Side-chain replacements in a minibinder against a GntR-type domain

The target was a protein containing a GntR-type helix-turn-helix domain, a fold common among bacterial transcription regulators. Its binding site combined a loop near the amino terminus with neighbouring helices and a short connecting loop.

Target sequence: MSWTFDNKKPIYLQIMEKIKLQIVSHTLEPNQQLPTVRELASEAGVNPNTIQRALSDLEREGFVYSKRTTGRFVTKDKELIAQSRKQLSEEELEHFVSSMTHFGYEKEELPGVVSDYIKGV

Starting binder sequence: MRERIRELERELRSLEFEANKPENAYHQAIQHGGDRAYIERLSREVDRLEQQIQAVEAEIRRLEAELAAQ

Predicted structure:
Amino acid sequence: MSWTFDNKKPIYLQIMEKIKLQIVSHTLEPNQQLPTVRELASEAGVNPNTIQRALSDLEREGFVYSKRTTGRFVTKDKELIAQSRKQLSEEELEHFVSSMTHFGYEKEELPGVVSDYIKGV
Amino acid sequence: MRERIRELERELRSLEFEANKPENAYHQAIQHGGDRAYIERLSREVDRLEQQIQAVEAEIRRLEAELAAQ
Repeated sequence: MSWTFDNKKPIYLQIMEKIKLQIVSHTLEPNQQLPTVRELASEAGVNPNTIQRALSDLEREGFVYSKRTTGRFVTKDKELIAQSRKQLSEEELEHFVSSMTHFGYEKEELPGVVSDYIKGV
Repeated sequence: MRERIRELERELRSLEFEANKPENAYHQAIQHGGDRAYIERLSREVDRLEQQIQAVEAEIRRLEAELAAQ
């Protein structure tokens, strides 16, 4: 499966965001070893140096750490992961509410709309 | 010194903006089976810009460390 990117935003930032989503969703577990730079570059269809930059910035932010001869790993910091999941979830909720009210829904209707949708999936 | 750091930060943003176009072209060429020679040219252009970005970042960190030591 290929990654898609918004061409108005730096690709390395979008790579960081996509990896953060994998971490907060537990697609990548705490302390799990990340794919290599080469593997990520191939999967995303991007230059390996762009992957290197994204991983270095994730490490600087605390989401990734390095073991000298082994590679890079998802942080063990479960509090950072939980906090990031909460922040990302709140951003999605804000966008959702804004969009639905723009469509004409009352905020009071939204819990029912969400509940009905979830039951149908 | 702080003014020099701000100047370098502006240069960094300019380089990052410049890198966006060849990186997107590289991604599209890989995804859609582009010509190998074209992909290699794009890869070299991205590598060159990334090397410049890394050099500017390293200088910013060096100057920040000097400022913190004062």

The binder was a 70-residue minibinder that met the target with two helices. Each mutant was made from the best design so far, called the template, and compared with it. All structures and binding effects described here, however plausible, were computed rather than measured.

1. Putting phenylalanine in place of Tyr26 left predicted binding where it was. On the binder's first helix, both rings rested against the target's loop residue Val46 and the adjacent Asn47. The tyrosine hydroxyl therefore seemed to add little, and the starting design remained the template.

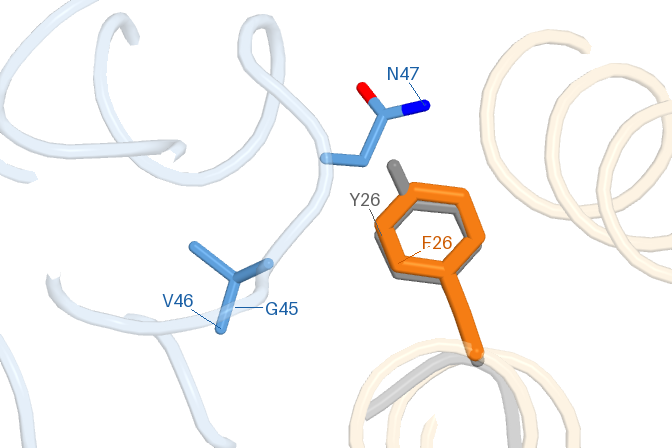
Phenylalanine in place of Tyr26 near the target's Gly45, Val46 and Asn47, with the old side chain gray, the new one orange and target residues blue. Throughout, dashed lines are the polar contacts of just the one model drawn; a bond that most other predictions lack is treated as absent in the text.

2. For leucine in place of Ile30, predicted binding was steady. Either side chain reached from the first helix to the target's Gly45. The two are equal in size, and moving the branch point apparently mattered little beside this loop. Ile30 stayed.

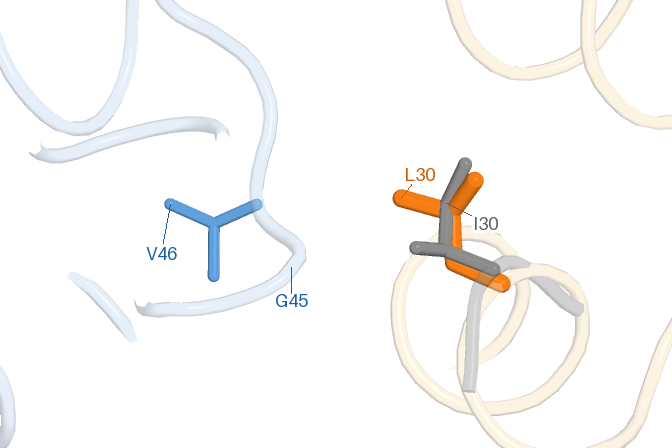
Leucine in place of Ile30, with the target's Gly45 and Val46.

3. The mutant with isoleucine in place of the binder's Val46 appeared, in the prediction, to bind more strongly than the template. This second-helix position lay against the target's Asn47 before and after, so no new partner explained the gain. The extra carbon may have filled the space more snugly. This mutant became the template.

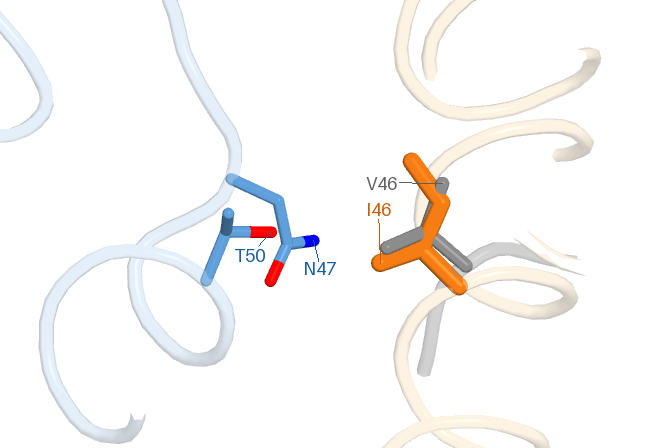
Isoleucine in place of the binder's Val46, with the target's Asn47 and Thr50.

4. With lysine in place of Ile30, predicted binding held steady. Lysine touched the target's Gly45 as isoleucine and leucine had, presumably through the hydrocarbon part of its side chain. The position seemed tolerant of both shape and charge, and the template was unchanged.

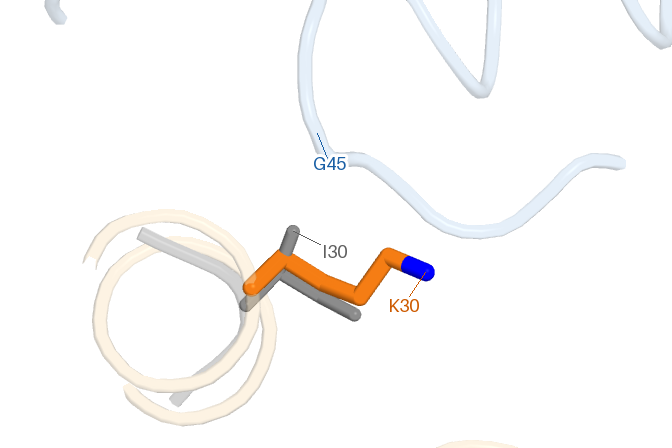
Lysine in place of Ile30, with the target's Gly45.

5. Carrying tyrosine in place of Glu50, the binder was predicted to attach much more firmly. From the second helix, glutamate had touched the target's Asn49 and formed a salt bridge with its Arg53. Tyrosine lay against both, and against the target's Thr50 too. Elsewhere, the binder's Glu23 settled against Thr50 and its Glu57 paired with the target's Arg60, while its Ile53 lost touch with Arg53. A broad ring covering this polar helix face was probably worth more than the exposed charge pair it displaced. Tyr50 was carried forward.

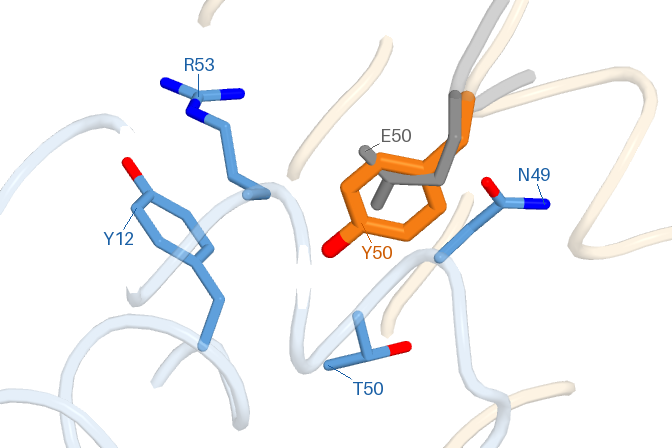
Tyrosine in place of Glu50, with the target's Tyr12, Asn49, Thr50 and Arg53.

6. Putting phenylalanine in place of Gln54 raised predicted binding. The glutamine, one turn beyond the binder's Tyr50, had made no lasting contact, whereas the ring lay against the target's Asn49, Gln52 and Arg53. Polar side chains offer flat groups and carbon stems for a ring to cover, which likely accounted for the gain. Phe54 joined Ile46 and Tyr50 in the template.

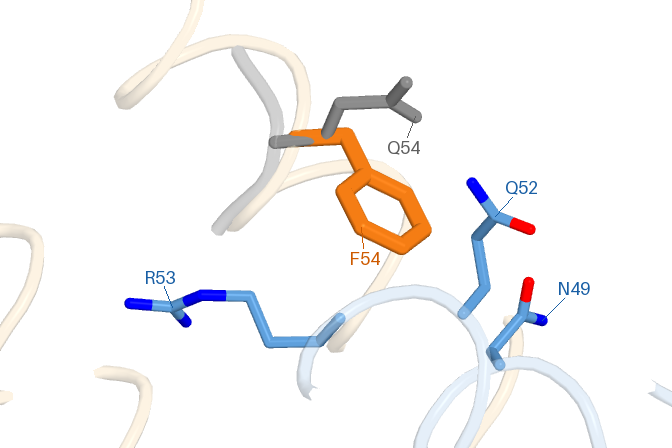
Phenylalanine in place of Gln54, with the target's Asn49, Gln52 and Arg53.

7. For lysine in place of Gln31, computed binding was about the same. Glutamine on the first helix had formed a hydrogen bond with the target's Ser2, while lysine only grazed its Trp3. A bond so near the end of the target chain may have been too exposed to contribute much. Gln31 was retained.

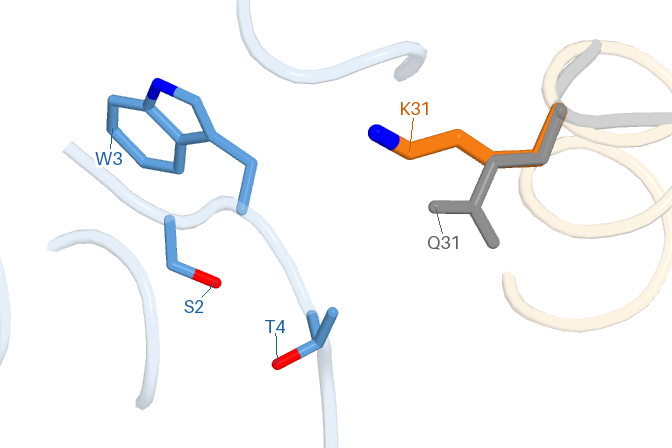
Lysine in place of Gln31, with the target's Ser2, Trp3 and Thr4.

8. The mutant with isoleucine in place of Tyr50 was expected to bind less strongly than the template. Isoleucine still met the target's Asn49 and Thr50 but no longer reached Arg53. The binder's Phe54 also lost Asn49, and its Glu57 and Arg61 lost their contacts with the target's Arg60. New contacts from the binder's Glu16 to Arg53 and Ile30 to Gly45 did not compensate. Hydrophobic character alone seemed insufficient without the ring's reach, and Tyr50 stayed.

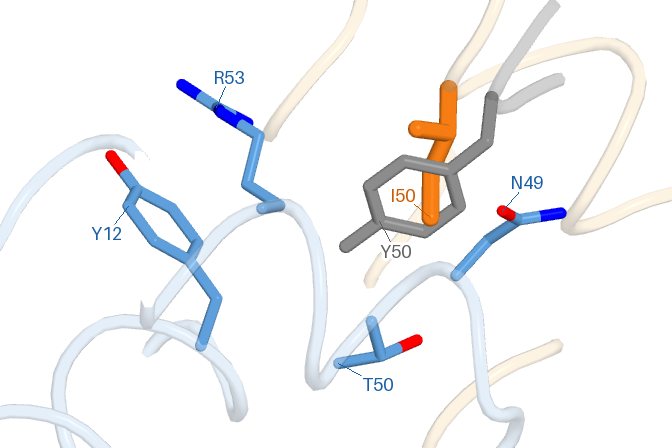
Isoleucine in place of Tyr50, with the target's Tyr12, Asn49, Thr50 and Arg53.

9. With asparagine in place of Asp47, predicted binding hardly moved. Like the aspartate, the new second-helix amide formed hydrogen bonds with the target's Asn47 and Asn49. The binder's Gln31 also gained a bond to the backbone of the target's Trp3. The negative charge appeared dispensable as long as the hydrogen bonds survived. The template kept Asp47.

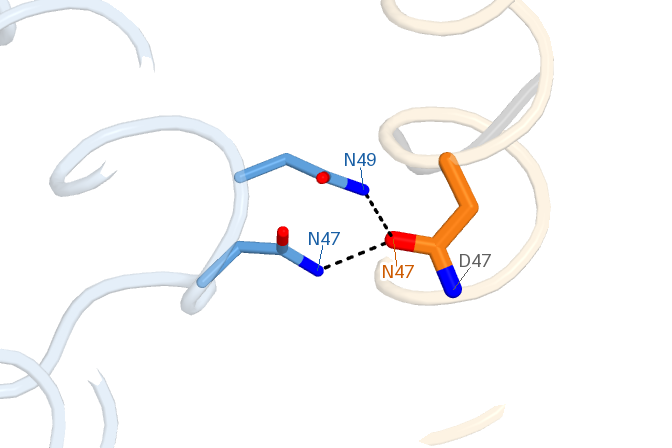
Asparagine in place of the binder's Asp47, with the target's Asn47 and Asn49.

10. Carrying phenylalanine in place of Tyr26, now on the updated template, the binder was predicted to attach about as firmly as before. Both rings covered the target's Gly45, Val46 and Asn47. Once again the hydroxyl seemed unimportant, and the replacement was not adopted.

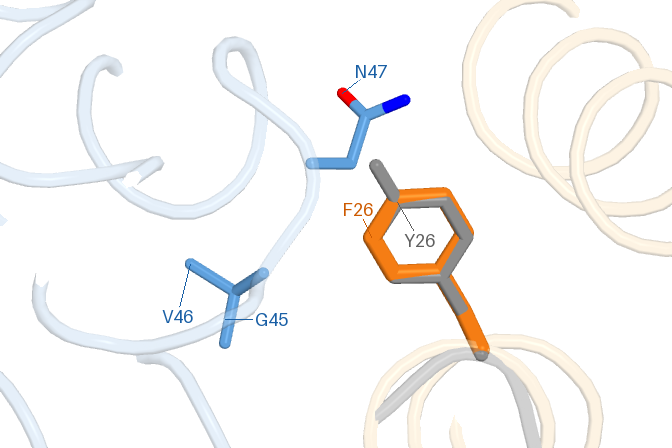
Phenylalanine in place of Tyr26, with the target's Gly45, Val46 and Asn47.

11. Putting glutamine in place of Glu23 sent predicted binding sharply down. Glutamate on the first helix had lain against the target's Thr50 and formed a hydrogen bond with it. Glutamine did both and also touched the target's Ile11, so the contacts did not explain the loss. Since the two side chains have nearly the same shape, the carboxylate's charge or its strength as a hydrogen-bond acceptor may have mattered. Glu23 stayed.

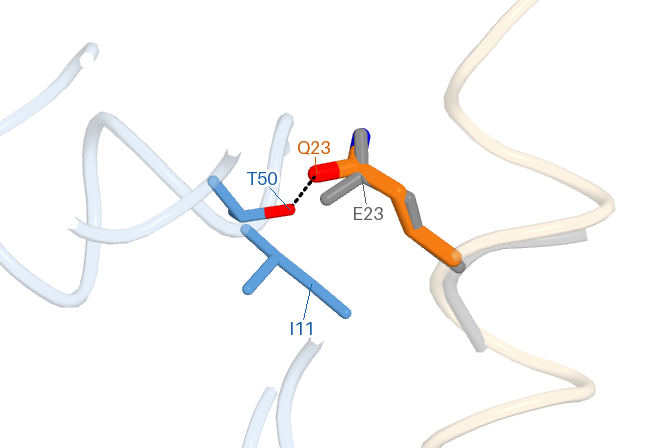
Glutamine in place of Glu23, with the target's Ile11 and Thr50.

12. For leucine in place of Asp47, predicted binding was far lower. The hydrogen bonds to the target's Asn47 and Asn49 vanished, and leucine merely brushed Asn49. The binder's Phe54 lost Asn49 as well, although its Ile30 gained contact with the target's Gly45. Given that asparagine had been tolerated, this position probably needed a polar partner for the target's amides, charged or not. The mutant was set aside.

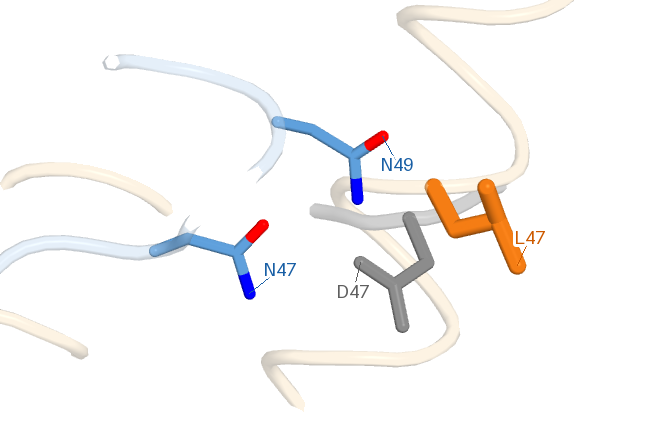
Leucine in place of the binder's Asp47, with the target's Asn47 and Asn49.

13. The mutant with tyrosine in place of Arg61 appeared in the model to bind about as strongly as the template. Arginine on the second helix had sat against the target's Arg60, bringing like charges together. Tyrosine kept the contact, removed that pairing and added a hydrogen bond, but the salt bridge from the binder's Glu57 to Arg60 disappeared. These effects may have cancelled, and Arg61 remained.

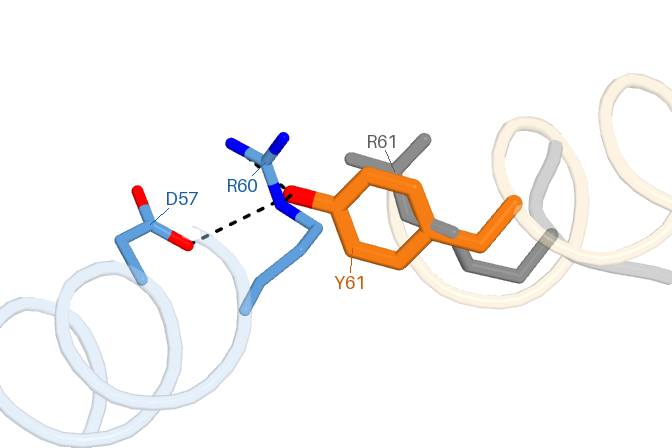
Tyrosine in place of Arg61, with the target's Asp57 and Arg60.

14. With isoleucine in place of Asn20, modelled binding held level. This first-helix position exchanged a hydrogen bond to the backbone of the target's Asn7 for nonpolar contact with its Lys9 and Pro10. The binder's Ile30 also came against the target's Gly45. Either way of meeting the amino-terminal loop seemed about equally useful, and Asn20 was kept.

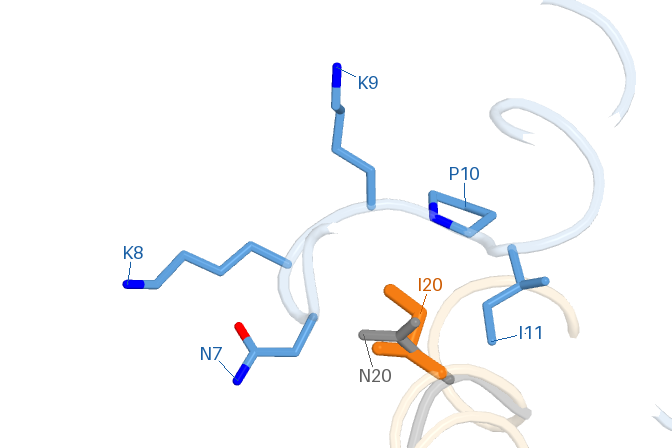
Isoleucine in place of Asn20, with the target's loop from Asn7 to Pro10 and its Ile11.

15. Carrying tryptophan in place of Tyr50, the binder was predicted to attach less firmly. The larger ring kept the target's Asn49, Thr50 and Arg53, reached its Tyr12 and formed a hydrogen bond with Thr50. However, the binder's Glu16 lost both its hydrogen bond and its packing with Tyr12, and the binder's Tyr26 lost the target's Asn47. Tryptophan probably gained its contacts by disturbing others. Tyrosine, which had also outperformed glutamate and isoleucine, seemed the best fit for the space and was retained.

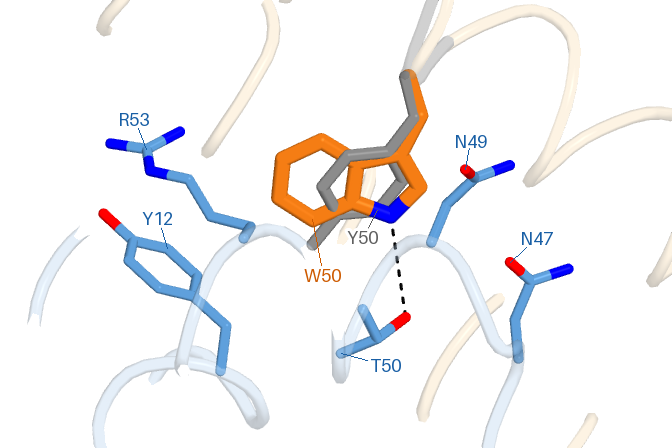
Tryptophan in place of Tyr50, with the target's Tyr12, Asn47, Asn49, Thr50 and Arg53.

16. Putting tyrosine in place of Asn24 left predicted binding essentially unchanged. Asparagine on the first helix had touched the target's Asn7, and tyrosine added contact with its Ile11. The extra surface brought no evident benefit, for reasons the contacts did not reveal. The template stayed the same.

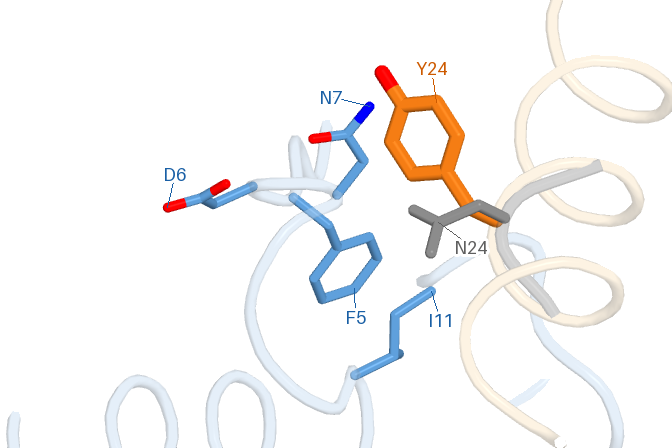
Tyrosine in place of Asn24, with the target's Phe5, Asp6, Asn7 and Ile11.

17. For asparagine in place of Ser43, expected binding was steady. Both side chains formed a hydrogen bond from the second helix to the target's Asn47. The binder's Tyr26 lost contact with that residue, and its Glu57 lost the salt bridge to the target's Arg60, without apparent cost. Either small polar residue seemed adequate, and Ser43 remained.

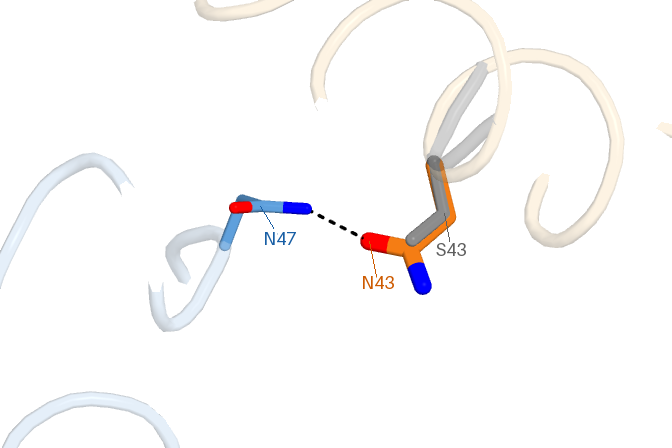
Asparagine in place of Ser43, with the target's Asn47.

18. The mutant with aspartate in place of His27 was predicted to bind far less strongly than the template. Histidine on the first helix had lain against the target's Phe5 and formed hydrogen bonds with the backbone of its Trp3, Ala44 and Gly45. Aspartate made only glancing contact with Phe5, Ile11, Ala44 and Gly45. Shorter, ringless and normally unable to donate hydrogen bonds, it probably suited neither the backbone carbonyls nor the nonpolar side chains there. His27 stayed.

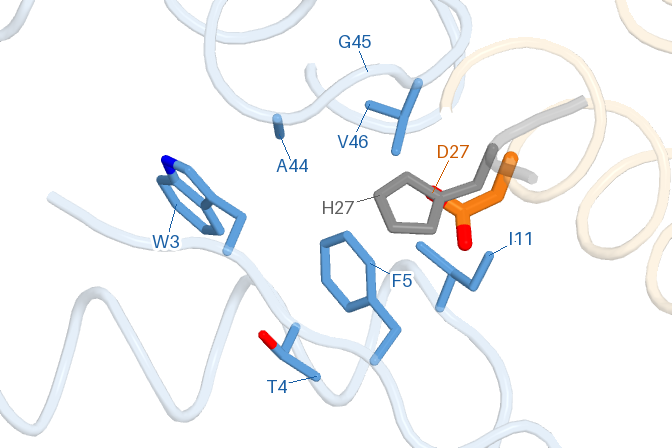
Aspartate in place of His27, with the target's Trp3, Phe5, Ile11, Ala44 and Gly45.

The best design overall was the sixth mutant, with isoleucine in place of Val46, tyrosine in place of Glu50 and phenylalanine in place of Gln54, all on the binder's second helix. It was predicted to bind far better than the starting design, and its interface was modelled with confidence.

Final binder sequence: MRERIRELERELRSLEFEANKPENAYHQAIQHGGDRAYIERLSREIDRLYQQIFAVEAEIRRLEAELAAQ

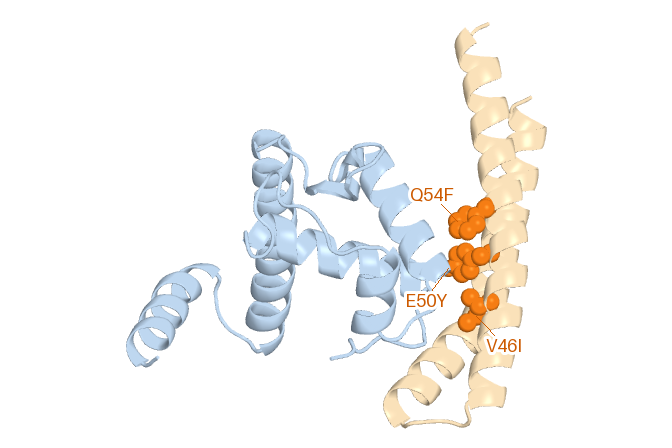
The whole final complex, with the target pale blue, the binder pale orange and the side chains that differ from the start as orange spheres.

For this target, the predictions favored aromatic cover over the helix face bearing Asn49, Thr50, Gln52 and Arg53, supplied by tyrosine at binder position 50 and phenylalanine at 54. They also preferred isoleucine to valine at binder position 46, against the target's Asn47. Alongside this packing, they favored specific polar groups on the binder: glutamate at 23 facing the target's Thr50, aspartate or asparagine at 47 bonding to the target's Asn47 and Asn49, and histidine at 27 linking the backbone of the target's two loops. The binder's Glu16 and Glu57 paired with the target's Arg53, but neither was replaced, so their importance remained untested.

Binder positions 20, 24, 26, 30, 31, 43 and 61 accepted the replacements tried without predicted gain or loss. The predictions argued most strongly against glutamine at binder position 23, leucine at 47 and aspartate at 27. They also disfavored exchanging Tyr50 for either the smaller isoleucine or the bulkier tryptophan.